Side-chain replacements in an antibody Fv against an LprI domain protein

The target is the lysozyme inhibitor LprI N-terminal domain-containing protein from Burkholderiales.

Target sequence (residues cited without a chain label): MRLLSLLLASLTLTASALAAQPSSDAAFYLEASDCTAGFKDRVVQHLKQPPSDKRNQAILKDTEHGFVFIGVAYKKGLRNPEADQMLKAAEGRWSQLAPAQQASRLSRCTLQADHLMADVTSLERFLVRNRAQARVDKLLAKEQRPPAP

Starting Fv (residues labelled VH or VL, numbered sequentially along each chain): VH: QVQLVESGGGVVRPGRSLRLSCAASGFTFILYRMNWVRQAPGKGLEWVAYIRAQGGEKYYRDSVKGRFTISRDDSKNTLYLQMNSLRTEDTAVYYCARGPISDGSFFSEGNEFDVWGLGTTVTVSS VL: DIVMTQSPLSLSVTPGEPASISCRSSQSLLDSDGDYLLDWYLQKPGHSPQLLIYLLDFRASGVPDRFSGSGSGTEYTLKISRVEAEDVGVYYCMQDLQIPYTFGQGTKLEIK

Modelled complex:
Amino acid sequence: MRLLSLLLASLTLTASALAAQPSSDAAFYLEASDCTAGFKDRVVQHLKQPPSDKRNQAILKDTEHGFVFIGVAYKKGLRNPEADQMLKAAEGRWSQLAPAQQASRLSRCTLQADHLMADVTSLERFLVRNRAQARVDKLLAKEQRPPAP
Amino acid sequence: QVQLVESGGGVVRPGRSLRLSCAASGFTFILYRMNWVRQAPGKGLEWVAYIRAQGGEKYYRDSVKGRFTISRDDSKNTLYLQMNSLRTEDTAVYYCARGPISDGSFFSEGNEFDVWGLGTTVTVSS
Amino acid sequence: DIVMTQSPLSLSVTPGEPASISCRSSQSLLDSDGDYLLDWYLQKPGHSPQLLIYLLDFRASGVPDRFSGSGSGTEYTLKISRVEAEDVGVYYCMQDLQIPYTFGQGTKLEIK
Repeated sequence: MRLLSLLLASLTLTASALAAQPSSDAAFYLEASDCTAGFKDRVVQHLKQPPSDKRNQAILKDTEHGFVFIGVAYKKGLRNPEADQMLKAAEGRWSQLAPAQQASRLSRCTLQADHLMADVTSLERFLVRNRAQARVDKLLAKEQRPPAP
Repeated sequence: QVQLVESGGGVVRPGRSLRLSCAASGFTFILYRMNWVRQAPGKGLEWVAYIRAQGGEKYYRDSVKGRFTISRDDSKNTLYLQMNSLRTEDTAVYYCARGPISDGSFFSEGNEFDVWGLGTTVTVSS
Repeated sequence: DIVMTQSPLSLSVTPGEPASISCRSSQSLLDSDGDYLLDWYLQKPGHSPQLLIYLLDFRASGVPDRFSGSGSGTEYTLKISRVEAEDVGVYYCMQDLQIPYTFGQGTKLEIK
């Protein structure tokens, strides 16, 4: 017990003094980026289906889940351009997964997103849902446009 | 119904200070990022600063960094611009402008200004 | 800083005729989501600016459908299919991809 307490105190002091050391936030940023990439990809797959209320609700749910990860990462300190770079890298990793691996990963991401949604404040939850609705409205408006020349 | 009203402009000498206020009404102010945009006489538009809704992070154009401070009081639905060490180049009409709803997300989808105030005039002359 | 260059700087248009205003950016305004972060504003004489177009080609609330935006890469265009007297004023493009957010120098539209 005393040896473990001293090791934990020593690790926390060195981590605080050396801003370059990995942290639990860095691990979260990686997970959030991977899950966001997965939810973005599933939104793209949904948009290939014919329009329906059921499809559009699935798109909204996936978008909300992506934005709760983004919002929590931002709250922890993640900023651009690092955030954009991490998401691009996560999209690359996502594209290398087989469909069964993608489905399994999305199931885990969904459970995490549900926990994050329950844990954020009610104002934060409203903002996530509002951002997601605005994004979905924009996606659906673009779907109805003629292709650019 | 949605309205932004600026005040606090005036005529001052170089090196002096002014504080601009922008009273917001008709919308839920605490949800929106807010901006200051200025226009020198006979000139175009120039973005000055914005403040995020969540976290209150502040961003400035380089020419005002260190001299100007943007702030907000969400309990009073009011945006502020403290302008110190004023220069003749700061002479302009200053507009308060509402940006999009901002939750502090790093995946912002723009910063369009969909509501503008009438402006308040700042003149810095010797 | 992203430099925004408008052309022409002024134009005179017969009512009912089309008008086109160009805006060029010093770098692509495409964000990571595939959106162009380019907006258009109109400042009518004696008034504050008003938003016309955001995200390249979305019309703001209440803006007539004779206004349209387009573009790609570093070149963007605002079109007015049939100019009306109420369209008089100065048009500005603005990029909101990165700080400092920057406007074009403006295009004054007049009725001939």

Every structure here, and every verdict on whether binding rises, falls or holds, is computed rather than measured.

Q: Is VH D103Q with VL D57E bad news for binding?

A: No, predicted binding is about the same, and the starting design remains the reference. VH Gln103 hydrogen-bonds to Arg131 where aspartate made a salt bridge. VL Glu57 moves its salt bridge from Arg145 to Lys142 but holds Arg145 through a backbone hydrogen bond. As the pose shifts, VH Phe106 gains packing while VH Glu57 loses Tyr74 and Arg79, so gains and losses may cancel.

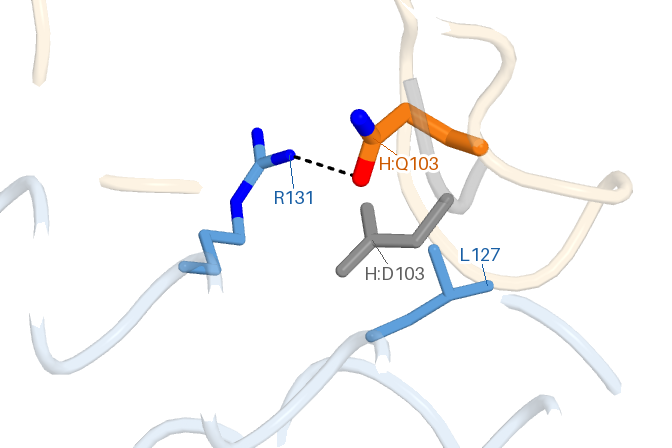
VH D103Q near Leu127 and Arg131, with the old side chain gray, the new one orange and target residues blue. The close-ups each come from a single predicted structure, whose polar contacts are dashed; some don't hold up in repeat predictions, and the text doesn't count them.

Q: Should a variant with VL D33G and D35K bind worse than the reference?

A: Yes, it is predicted to bind far worse. In the reference, VL Asp33 forms a salt bridge with Lys40, and VL Asp35 with Arg135, Lys138 and Lys142. The variant cannot be placed reliably on the target. Removing both acids and facing this basic patch with a lysine probably spoils the charge match.

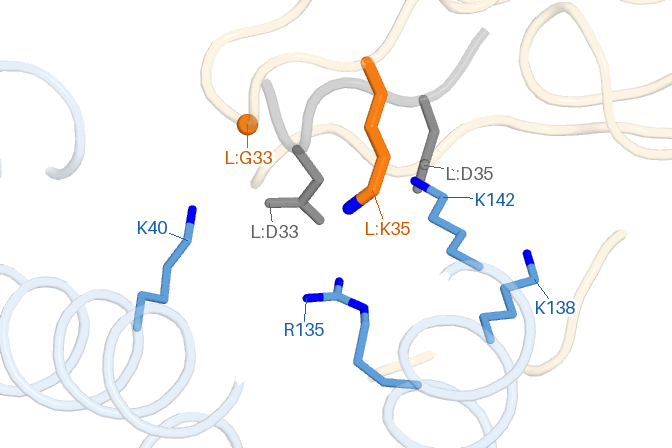
VL D33G and D35K with Lys40, Arg135, Lys138 and Lys142.

Q: Is it true that VL D57Q leaves binding unaffected?

A: No, modelled binding drops sharply. VL Asp57 pairs with Arg145, and with glutamine there no dependable pose emerges. The similarly sized glutamate is tolerated in the first step, which suggests that the negative charge matters more than the length.

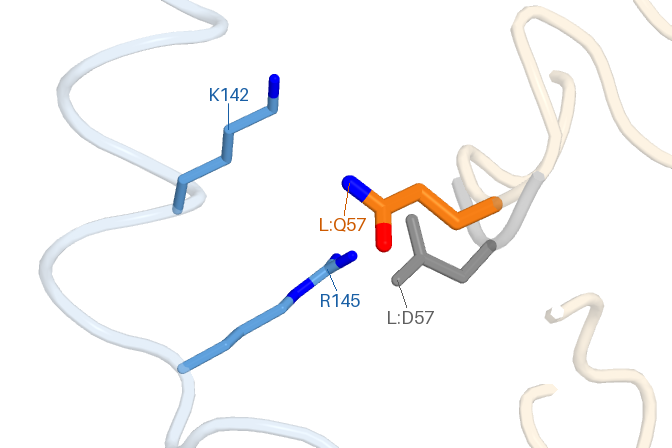
VL D57Q beside Lys142 and Arg145.

Q: Do VH D103G, VH F107W and VL G34P together reduce affinity?

A: No, predicted affinity increases, and this variant becomes the reference. VH Phe107 lay against Ile70 and Leu87; in a shifted pose, tryptophan meets Lys40, Phe67 and Arg135. Its broad ring plausibly suits both aromatic and long basic neighbours.

VH Gly103 gives up the Arg131 salt bridge, while VH Ile101 settles against Arg131 and Ala134. VL Pro34 makes no lasting contact where glycine grazed Lys142. No single replacement can take the credit.

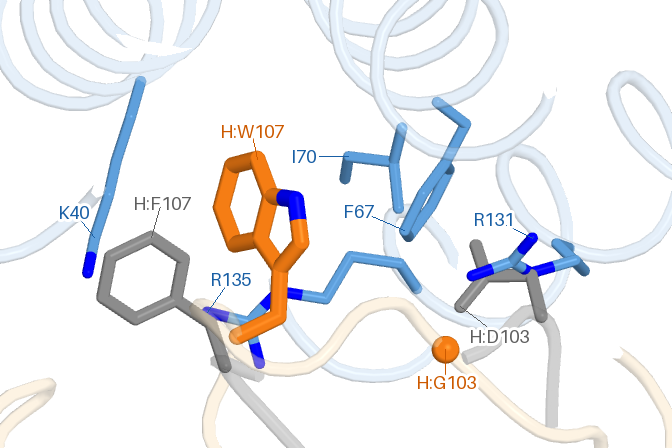
VH F107W and D103G with Lys40, Phe67, Ile70, Arg131 and Arg135, the old binder laid onto the new pose.

Q: Are VH I101L, G103T and S108Y bad news for binding?

A: Yes, predicted binding suffers badly. In the reference, VH Ile101 rests on Arg131 and Ala134, VH Gly103 brushes Phe67 and Arg131, and VH Ser108 just reaches Arg135. Extra bulk may crowd this CDR-H3 loop, but the variant has no trustworthy pose to show the cause.

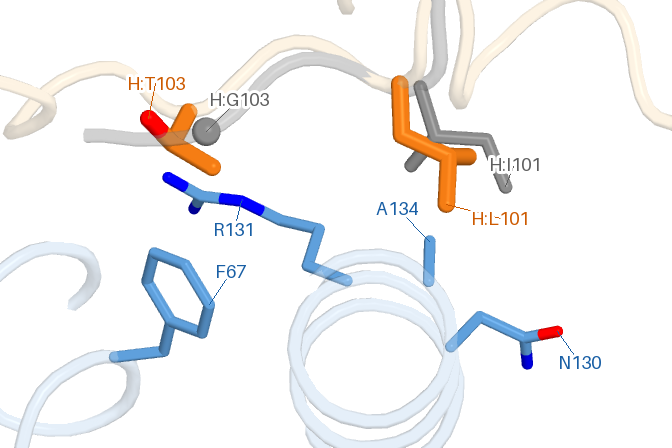
VH I101L and G103T with Phe67, Asn130, Arg131 and Ala134, the variant laid onto the earlier design's pose.

Q: Should we expect weaker binding from VH G103K with VL F58Y?

A: Yes, the computed binding is much weaker. VH Lys103 lies against Arg131, which glycine only skimmed, perhaps bringing like charges too close. VL Tyr58 trades phenylalanine's Ala141 contact for Lys138, hydrogen-bonding to that residue's backbone. The pose moves, and VH Ile101 loses Arg131 and Ala134. Either replacement could be responsible.

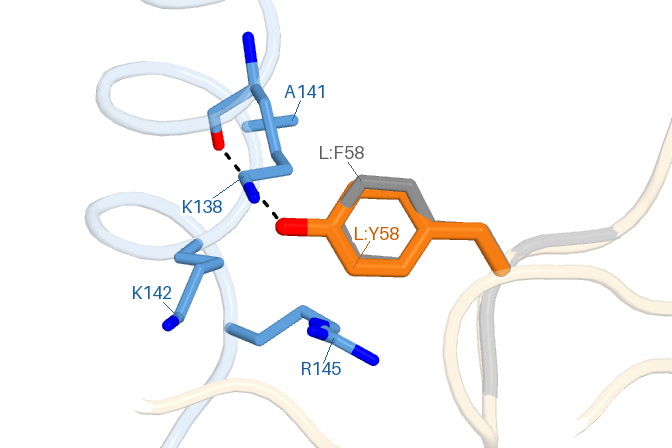
VL F58Y with Lys138, Ala141, Lys142 and Arg145, the old binder laid onto the new pose.

Q: Would VH F106W and E109D leave binding unchanged?

A: No, binding is predicted to rise, and both pass into the reference. VH Trp106 keeps phenylalanine's contacts with Thr36 and Ile70, leaves Leu87, and adds Lys40, Thr63, Gly66 and Phe67, plus a backbone hydrogen bond to Arg131. VH Asp109 forms a salt bridge with Arg131, whereas glutamate hardly reached Lys138. Wider coverage of the helices and the new charge pair may both help, although VH Arg52 now sits near the like-charged Arg131.

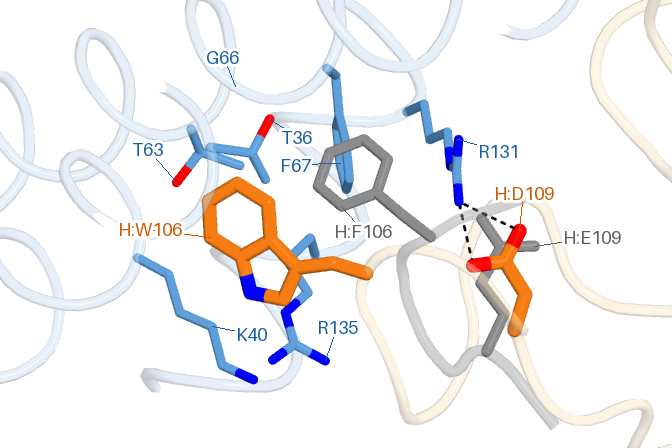
VH F106W and E109D with Thr36, Lys40, Thr63, Gly66, Phe67, Arg131 and Arg135, the old binder laid onto the new pose.

Q: Do VH I101M and G103E lower affinity?

A: Yes, modelled affinity decreases. VH Met101 keeps Ala134 but exchanges Arg131 for Asn130. VH Glu103, replacing a glycine with only faint contacts, leans on Arg131 without forming a salt bridge. VH Trp106 also loses its backbone hydrogen bond to Arg131, so the fit around that arginine may be poorer.

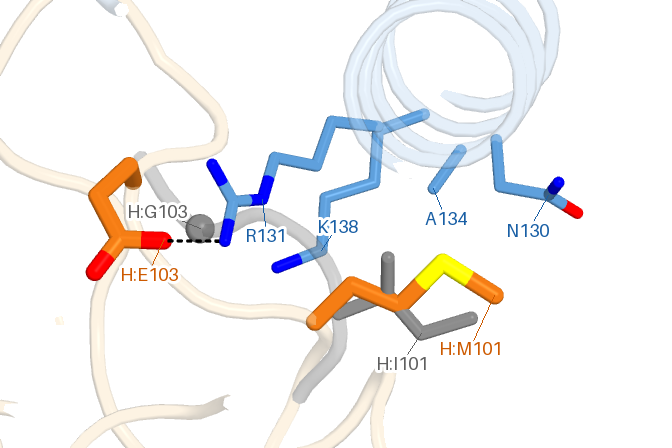
VH I101M and G103E among Asn130, Arg131, Ala134 and Lys138.

Q: Is VL F58L bad news for binding?

A: No, good news: predicted binding rises, making this the reference. Leucine touches Ala141, Lys142 and Arg145 just as phenylalanine did, so the local contacts do not explain the gain. The smaller side chain may let the Fv settle differently: VH Thr28 reaches Phe126, VH Trp107 regains Arg135, and VH Arg52 is no longer close to Arg131.

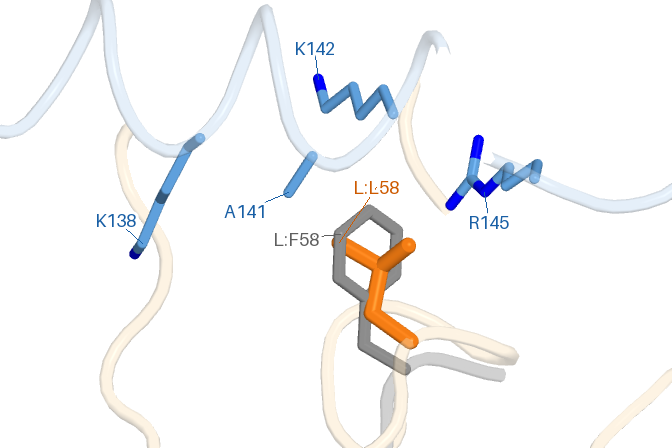
VL F58L beside Lys138, Ala141, Lys142 and Arg145.

Q: Should the VL Y54E variant bind worse than the reference?

A: No, it is expected to bind about as well, and the reference stands. At this framework position, tyrosine grazed Lys138 and glutamate forms a salt bridge with it. However, the pose shifts and VH Trp107 loses Lys40 and Thr63, which may offset the new pair.

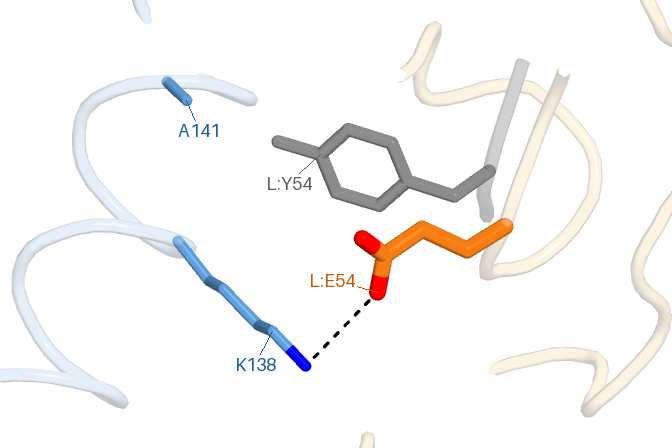
VL Y54E near Lys138 and Ala141.

Q: Is it true that VH R52D and G103D make no difference to binding?

A: No, computed binding improves, and the reference takes on both. VH Asp52 touches and hydrogen-bonds to Tyr74, as arginine did. VH Asp103 rests against Phe67, where glycine only brushed Arg131. VH Gln54 and Gly56 now engage Tyr74 too, and VH Glu57 swaps its Arg79 salt bridge for a hydrogen bond to the Asn80 backbone. A more negative binder plausibly suits this basic site, though neither new aspartate forms a salt bridge.

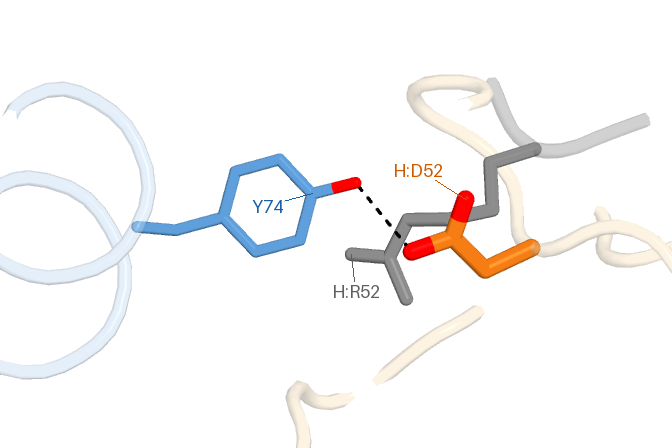
VH R52D next to Tyr74.

Q: Do VH T28M and E57Y reduce affinity?

A: Yes, predicted affinity falls steeply. VH Met28 keeps threonine's contact with Phe126. VH Tyr57 loses glutamate's hold on Arg79 and Asn80 and scarcely reaches Tyr74, while VH Asp52 lets go of Tyr74. That points toward disruption of CDR-H2, although the replacements are not tested separately.

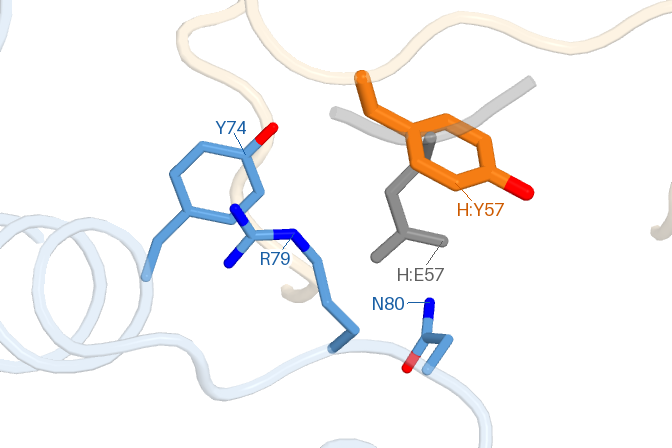
VH E57Y with Tyr74, Arg79 and Asn80.

Q: Do VH S102D and G104K spell trouble for binding?

A: No, the prediction is neutral, and the reference is unchanged. VH Asp102 keeps serine's backbone hydrogen bond to Arg131. VH Lys104 lies along Ile70 and Tyr74, where glycine skimmed Ile70, but brings its positive charge near Arg131. VH Asp103 gains a salt bridge with Arg135 as VH Trp107 loses Thr63 and Gly66, so the effects may balance.

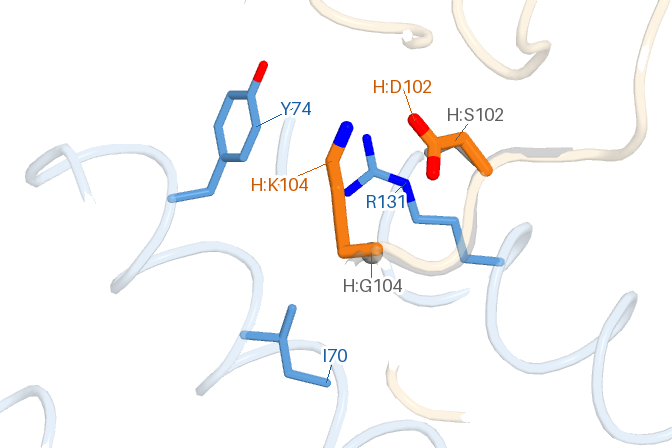
VH S102D and G104K with Ile70, Tyr74 and Arg131.

Q: Should VH Q54E with G56Q bind worse than the reference?

A: Yes, it is modelled as the weaker binder. VH Glu54 stays on Tyr74 and adds a salt bridge with Arg131. VH Gln56 touches Tyr74 but lacks glycine's backbone hydrogen bond to it, and VH Asp52 loses its packing there. Glycine may permit a backbone shape worth more than the added charge pair.

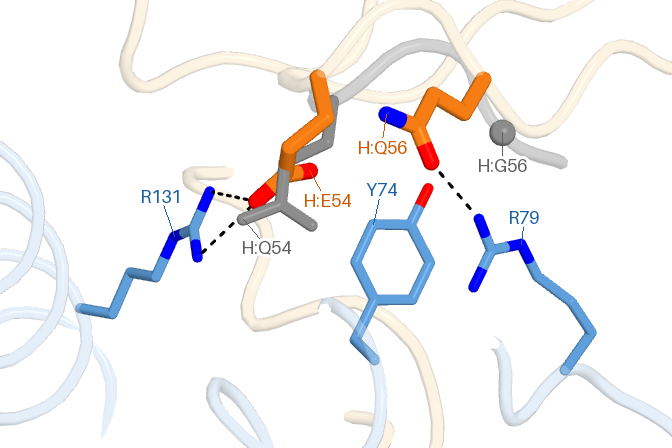
VH Q54E and G56Q near Tyr74, Arg79 and Arg131.

Q: Would binding be unaffected by VH S102V, W106F and W107F?

A: No, predicted binding drops. VH Val102 lacks serine's backbone hydrogen bond to Arg131. VH Phe106 loses Ala32, Ser33, Ala73 and Leu87, along with tryptophan's hydrogen bond to the Ala83 backbone. VH Phe107 gains Thr36 but loses Thr63 and Gly66. The pose shifts, and VH Asp52 and Gly56 release Tyr74. The smaller rings probably fill this surface less well, though valine may contribute.

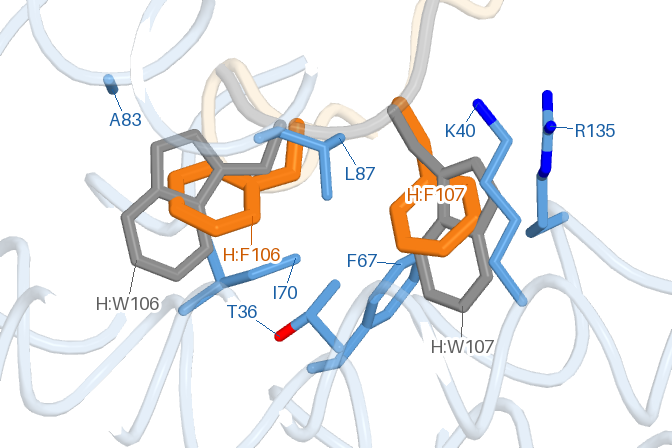
VH W106F and W107F with Thr36, Lys40, Phe67, Ile70, Ala83, Leu87 and Arg135.

Q: Do VH G56Q and W107E lower affinity?

A: Yes, computed affinity decreases. VH Glu107 forms a salt bridge with Arg135 and still meets Lys40, but gives up tryptophan's contacts with Thr63, Gly66, Phe67 and Ile70. VH Gln56 again trades a backbone hydrogen bond for packing against Tyr74. Since G56Q also appears in the previous step, the lost ring may be only part of the cause.

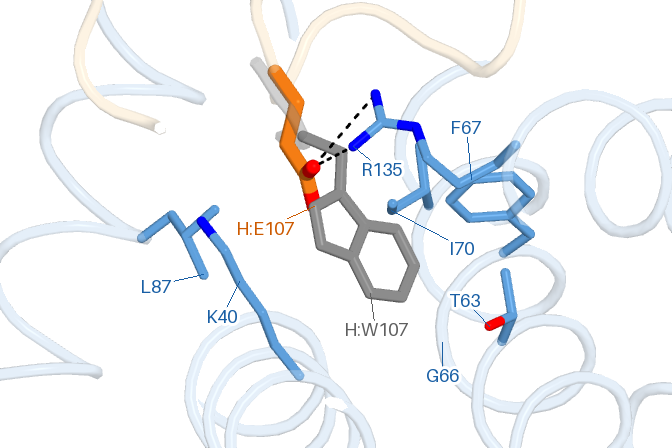
VH W107E with Lys40, Thr63, Gly66, Phe67, Ile70, Leu87 and Arg135.

The best design overall carries VH R52D, F106W, F107W and E109D with VL G34P and F58L, and VH position 103 is back to aspartate. It is predicted to bind far better than the start, with a confidently modelled interface.

Its sequence: VH: QVQLVESGGGVVRPGRSLRLSCAASGFTFILYRMNWVRQAPGKGLEWVAYIDAQGGEKYYRDSVKGRFTISRDDSKNTLYLQMNSLRTEDTAVYYCARGPISDGSWWSDGNEFDVWGLGTTVTVSS VL: DIVMTQSPLSLSVTPGEPASISCRSSQSLLDSDPDYLLDWYLQKPGHSPQLLIYLLDLRASGVPDRFSGSGSGTEYTLKISRVEAEDVGVYYCMQDLQIPYTFGQGTKLEIK

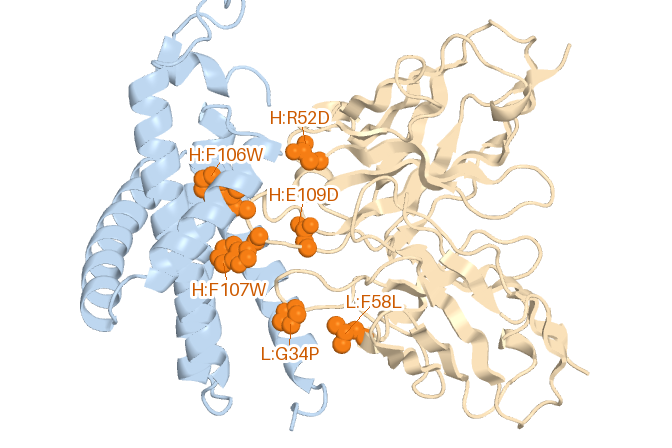
The whole final complex, with the target pale blue, the binder pale orange and side chains that differ from the start as orange spheres.

Against this target, the predictions favor large aromatic side chains in CDR-H3 with acidic residues around them. Tryptophans at VH 106 and 107 cover the helical surface around Phe67, Ile70 and Leu87, while VH Ile101 rests on Arg131 and Ala134. Acids at VL 33, 35 and 57, with VH Glu112, answer the basic run of Arg135, Lys138, Lys142 and Arg145. At VL 58, leucine is favored over phenylalanine. In CDR-H2, the favored set is VH Asp52, Gln54 and Gly56 around Tyr74, with VH Glu57 on Arg79 and Asn80.

The predictions argue against removing the VL acids, most clearly at position 57. On the evidence of combined replacements, they also disfavor shrinking the tryptophans, replacing VH Ile101 or Gly56, and placing tyrosine at VH 57 or lysine at VH 103. An extra salt bridge brings no predicted gain in the variants where the tryptophans lose packing or the hold on Tyr74 loosens.